# Side-chain substitutions in a nanobody against a glutaredoxin domain

A surface that mixes exposed backbone, charged groups and hydrophobic side chains poses a chemical problem: a binder must cover the nonpolar parts while replacing the hydrogen bonds that polar groups lose with water. Here that surface belonged to a eukaryotic glutaredoxin domain-containing protein, and the binder was a nanobody (VHH). All structures and binding effects were computational predictions, with no experimental measurements.

Target sequence: MGLLASRPSGSAMDIESTISENDMVVFATSTCPFCAQAISRLQQEGFEPKVIYLDGATRSVLASKTGQTSVPQVFVKSQFIGGCNDGGLGGTLPLLANGTIKEMMES

Starting nanobody: QVQLVESGGGLVQAGGSLRLSCAASGSSISNYLVGWYRQAPGKQRELVAAIYRSRILNYADSVKGRFTLSRDNAKNTVYLQMNSLKPEDTAVYYCNVGGVTEYWGQGTQVTVSS

Numbering is sequential along each chain rather than by an antibody scheme. Substitutions are always in the binder, and the target's residues are labelled as such. Each variant was made from the current lead and compared with it.

## CDR1, CDR2 and the target's helix–strand surface

The first variant was S30R/L33I, in CDR1. S30 had no steady contact, while L33 hydrogen-bonded through its backbone to target Q79 and lay against target Q79, L89 and M104. The variant was predicted to bind more tightly and became the lead. I33 kept the hydrogen bond and the packing with target L89 and M104, and R30 made no lasting contact. A branched side chain may have fitted this hydrophobic patch better, but neither substitution was isolated.

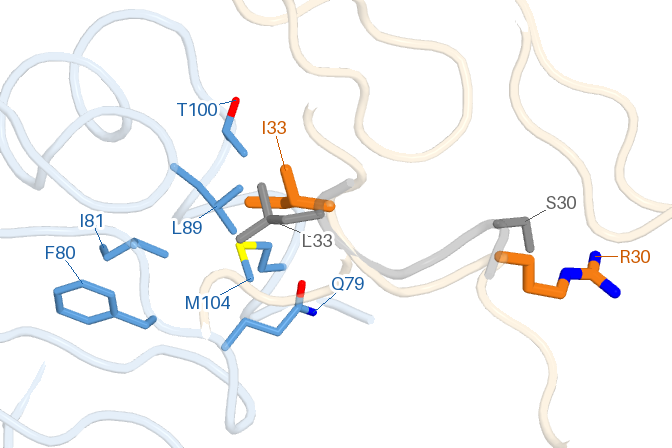
L33I and S30R with target Q79, L89 and M104; close-ups show old side chains in gray, new ones in orange and target residues in blue. Dashes in these pictures mark polar contacts in a single prediction; a bond that most other predictions lack is treated as absent in the text.

L57F replaced a CDR2 leucine resting on target L95 and T100. It was expected to strengthen the complex and was carried forward. F57 also reached target N98, so the broader ring probably covered more surface.

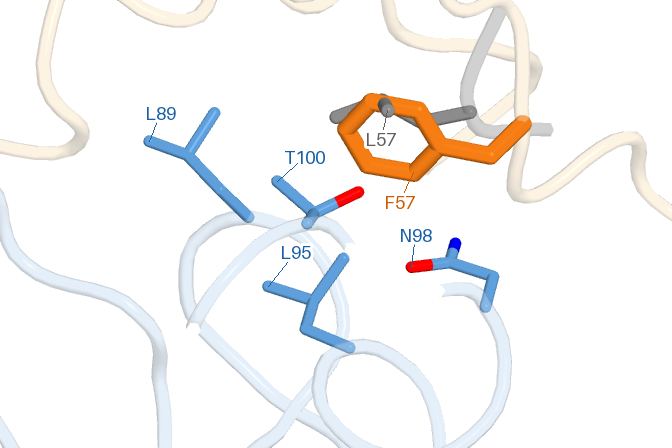
L57F with target L95, N98 and T100.

R53S/F57L reversed that substitution and shortened an arginine that grazed target E103 and S107. Predicted binding was weaker than that of the current lead. S53 hydrogen-bonded to target E103, but L57 lost target N98, consistent with forfeiting the ring's benefit.

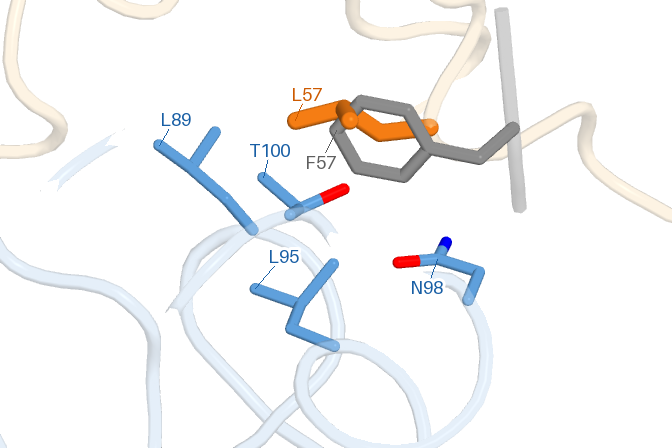
F57L with target L95, N98 and T100.

Y52S/G98F altered a CDR2 tyrosine lying across target T100, E103 and M104, and a CDR3 glycine whose backbone paired with that of target F80. The predicted effect was a large loss. The pose shifted, S52 hydrogen-bonded to target E103, and F98 met target G88 while losing the backbone pairing. Removing one ring and adding the other could each have contributed.

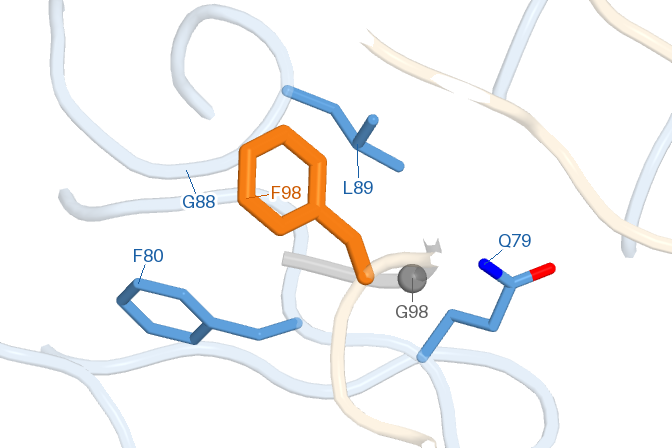
G98F with target Q79, F80, G88 and L89.

Y52G/G98S put small residues at the same two positions. It was predicted to bind far more loosely. S98 kept the bond to target F80, but G52 only brushed target E103. Loss of the tyrosine's cover was a plausible cause common to both variants, though never tested alone.

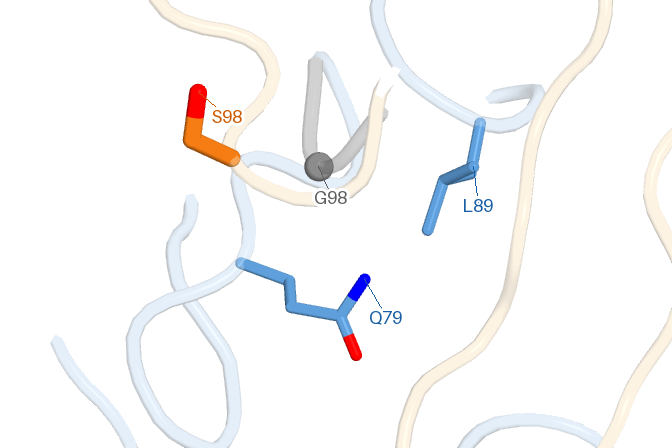
G98S with target Q79 and L89.

Y32L/I33N changed Y32, which leaned on target Q79, and I33, which covered target L89 and M104. It was expected to weaken the complex greatly. L32 scarcely reached target Q79, while N33 gained a hydrogen bond to it but lost target M104. An amide may have been a poor exchange for hydrophobic packing, although the two effects were not separated.

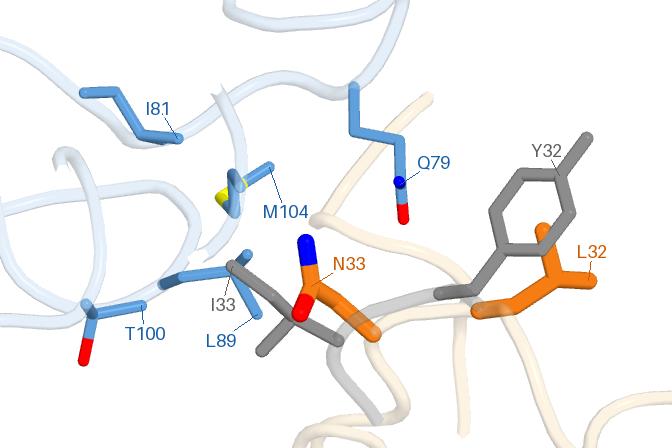
I33N and Y32L with target Q79, L89 and M104.

## The strand edge and its flanking charges

F57L/E102R removed the ring touching target L95, N98 and T100, along with a CDR3 glutamate that formed a salt bridge with target K65 but sat near target E16. Predicted binding was stronger, and this variant became the lead. L57 again lost target N98, and R102 only grazed target S78. Binder R55 gained a hydrogen bond to target T100, while binder G98 lost its backbone pairing. Since leucine had been the poorer residue at 57, relief of repulsion from target E16 was a possible explanation, but E102R was not tested alone.

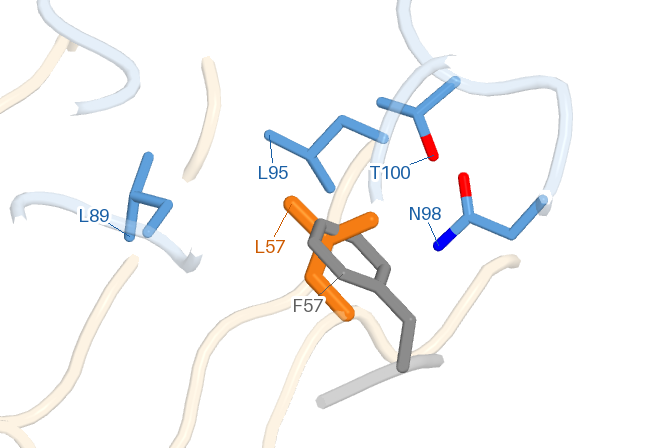
F57L with target L95, N98 and T100.

Y32K replaced the ring beside target Q79 with a flexible, charged chain. The computed result was a large loss of binding. K32 still touched target Q79, but contacts rearranged in CDR2 and CDR3. Lysine may have offered a poorer packing surface than tyrosine.

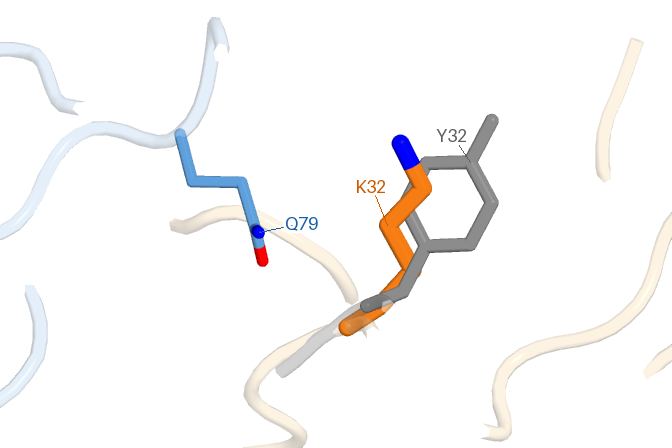
Y32K with target Q79.

R55S shortened a CDR2 arginine that hydrogen-bonded to the backbone of target N98 and to target T100, and formed a salt bridge with target E103. The variant was predicted to bind much more loosely. S55 made no stable contact and the pose moved. Serine presumably lacked the reach and charge to serve these partners.

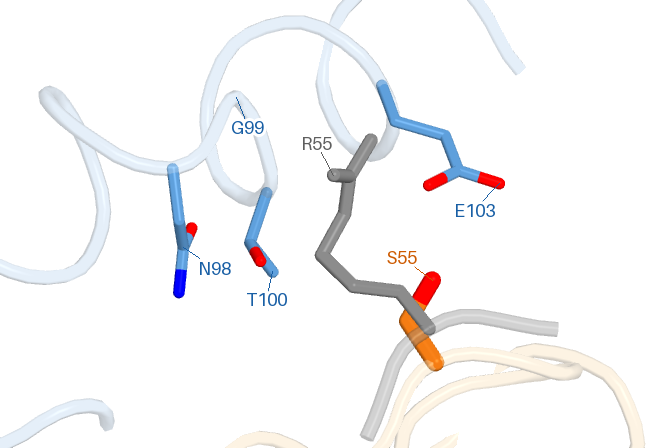
R55S with target N98, T100 and E103.

V100N/T101Y changed CDR3 residues that touched target T66 and F80 (V100) and target K65, T66 and F75 (T101). It was expected to weaken the complex substantially. N100 only skimmed target K65, while Y101 bonded to that residue's backbone and lay against target T66 and G67. Both positions lost their phenylalanine partners, suggesting a cost in hydrophobic packing.

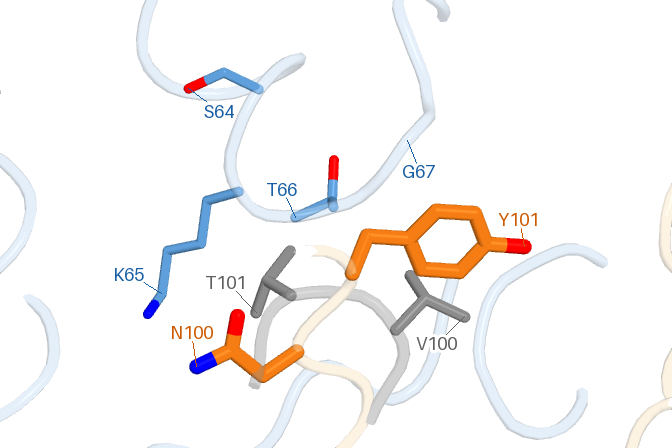
T101Y and V100N with target K65, T66 and G67, the old binder superimposed on the new pose.

G98R added a long side chain where glycine lightly touched target S78, Q79 and F80. Predicted binding was far weaker than that of the current lead. R98 bonded to the backbones of target S78 and F80 and contacted target Q79, but binder V100 and T101 lost their phenylalanine contacts. Any side chain here may have disturbed the loop's fit, as the earlier paired substitutions also allowed.

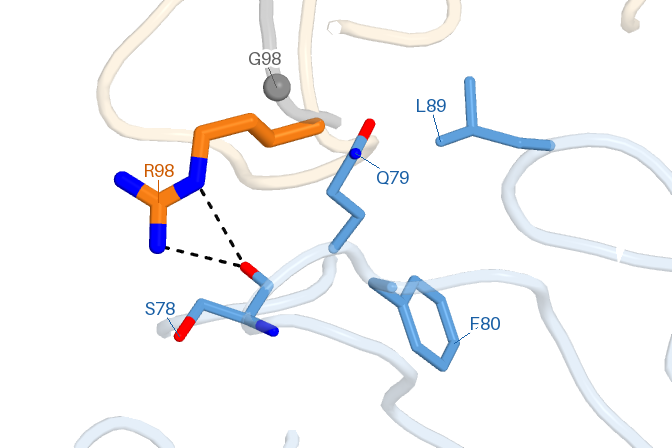
G98R with target S78, Q79 and F80.

G99L enlarged the next CDR3 glycine, which had only slight contact with target F80. The prediction was a gain in binding, and the substitution was retained. L99 settled against target S78 and Q79 in a shifted pose. Binder I33 reached target T100, binder Y37 regained a bond to the backbone of target G88, and the backbone of binder V97 bonded to target Q79, although some CDR1 and CDR2 contacts were lost. Leucine probably filled free space along the strand and reseated the interface.

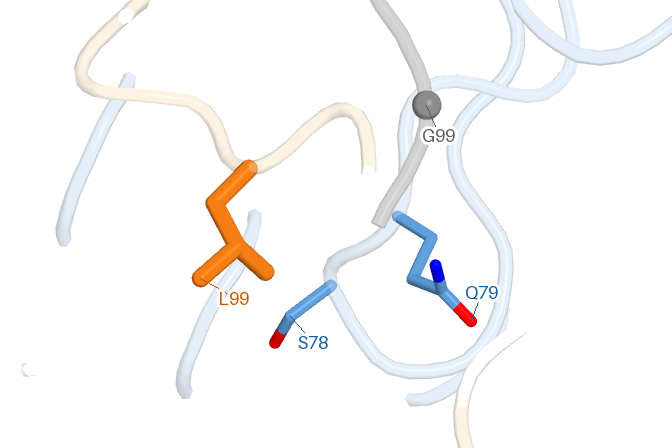
G99L with target S78 and Q79, the old binder superimposed on the new pose.

R53Y/G98L replaced an arginine at the fringe of target S107 and the glycine, now paired again with target F80. The variant was predicted to bind far more loosely. No reliable pose emerged, so crowding at position 98 remained a conjecture.

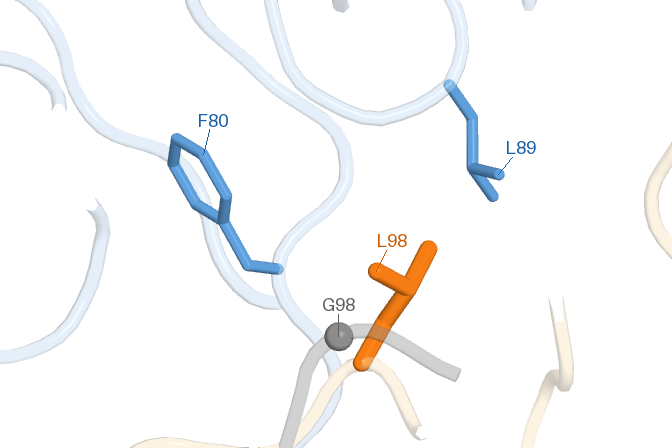
G98L with target F80 and L89.

## The surfaces around target Q79 and F75

Y32L/V100L changed the tyrosine against target Q79 and a valine now nestled among target E16, I19, K65 and F75. It was expected to leave the strength of the complex about unchanged, and was not adopted. L32 kept its partner, L100 kept all but target E16, and binder Y59 gained contacts with target L89 and G90. Both leucines may have been tolerated, or their effects may have cancelled.

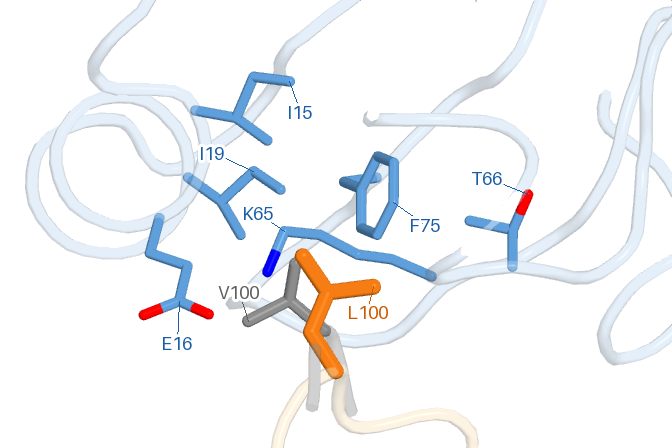
V100L with target E16, I19, K65 and F75.

I33T/R102N altered the isoleucine covering target L89, T100 and M104, and an arginine without steady contacts. Predicted binding was much weaker than that of the current lead. The complex could not be modelled with confidence. Threonine's smaller, more polar side chain was a possible cause, inseparable from the loss of charge at 102.

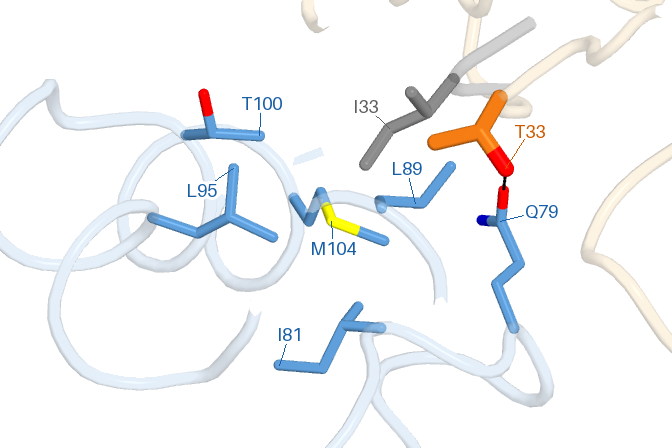
I33T with target L89, T100 and M104.

Y32N put a small amide in place of the ring against target Q79. A large loss of binding was predicted. N32 hardly reached that residue, and binder I33, Y52 and R55 all lost target T100. Bulk at 32 may therefore have helped to seat the neighbouring contacts.

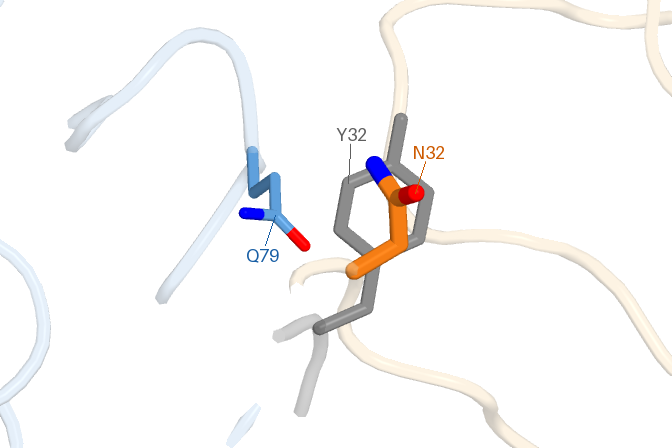
Y32N with target Q79.

I33V trimmed one carbon from the side chain spanning target L89, T100 and M104. The variant was predicted to bind far more loosely. V33 kept its backbone bond to target Q79 and its other packing partners but lost target T100, suggesting that branching without sufficient length was inadequate.

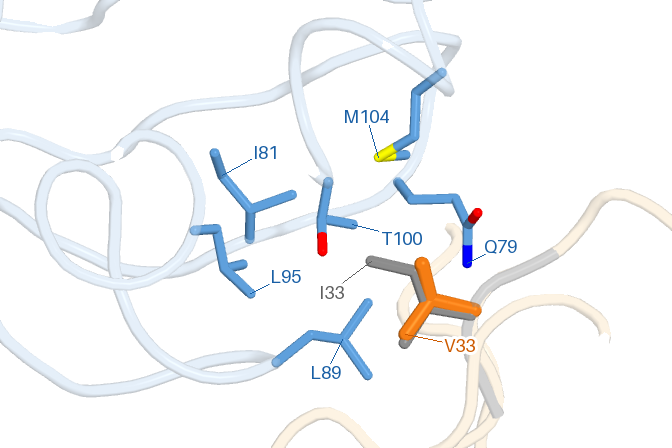
I33V with target L89, T100 and M104.

Y32I exchanged the ring on target Q79 for a branched aliphatic group. It was expected to weaken the complex, though less severely than lysine or asparagine had. I32 kept the contact, and binder I33 also met target Q79, so the contacts did not explain the loss. Hydrophobic bulk may have partly replaced the ring.

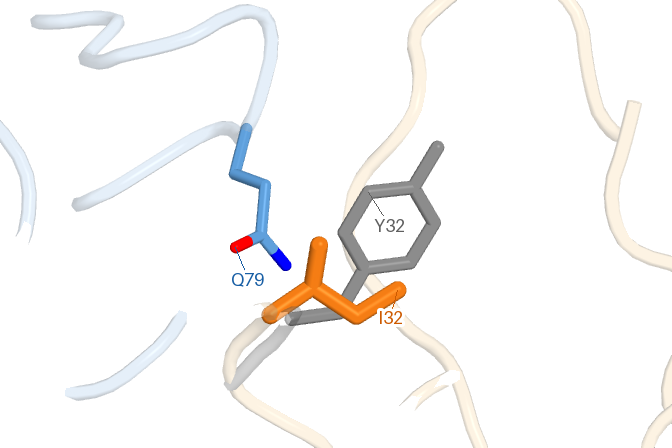
Y32I with target Q79.

Y32N/L99E made polar two binder residues that lay against target Q79, with L99 also touching target S78. Predicted binding was far weaker than that of the current lead, and no dependable pose was found. Y32N alone had been costly, so the glutamate's effect could not be judged.

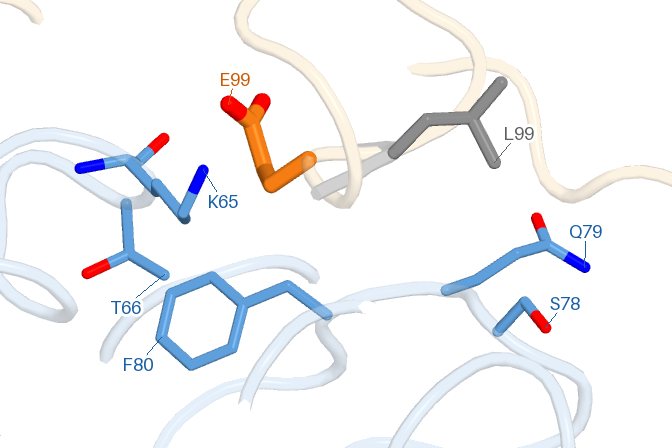
L99E with target S78, Q79 and F80.

## The assembled interface

The best design carried S30R/L33I/G99L/E102R, with position 57 returned to leucine. It was predicted to bind far better than the starting nanobody, with a confidently modelled interface.

Final nanobody: QVQLVESGGGLVQAGGSLRLSCAASGSSIRNYIVGWYRQAPGKQRELVAAIYRSRILNYADSVKGRFTLSRDNAKNTVYLQMNSLKPEDTAVYYCNVGLVTRYWGQGTQVTVSS

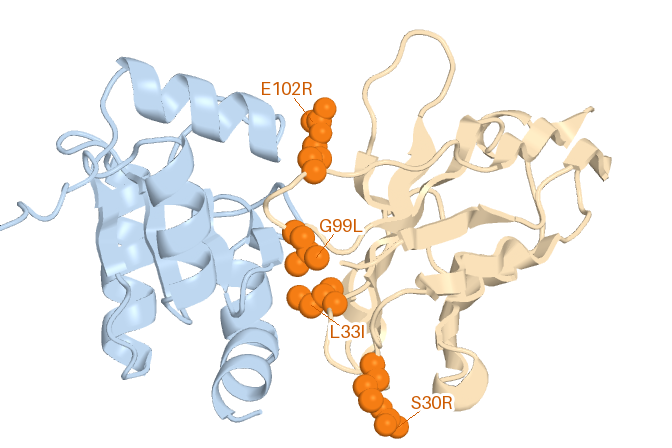
The final complex, with the target in pale blue, the binder in pale orange and side chains differing from the start as orange spheres.

The predictions favored backbone hydrogen bonds from binder positions 33, 97 and 98 to target Q79 and F80, surrounded by nonpolar side chains. Position 32 favored tyrosine, with leucine possibly tolerated. Position 33 favored isoleucine over target L89, T100 and M104, and position 99 favored leucine against the strand. Valine, or perhaps leucine, suited position 100 beside target I19 and F75. In CDR2, the predictions favored arginine at 55 for target N98, T100 and E103, and probably tyrosine at 52. Phenylalanine at 57 helped in an earlier lead but was not retested in the final one.

The predictions argued against small polar or charged residues at 32, shortening 33 or 55, and replacing glycine at 98. Less firmly, they disfavored an acidic residue at 102 near target E16. Added hydrogen bonds generally did not compensate in these models when hydrophobic packing was lost.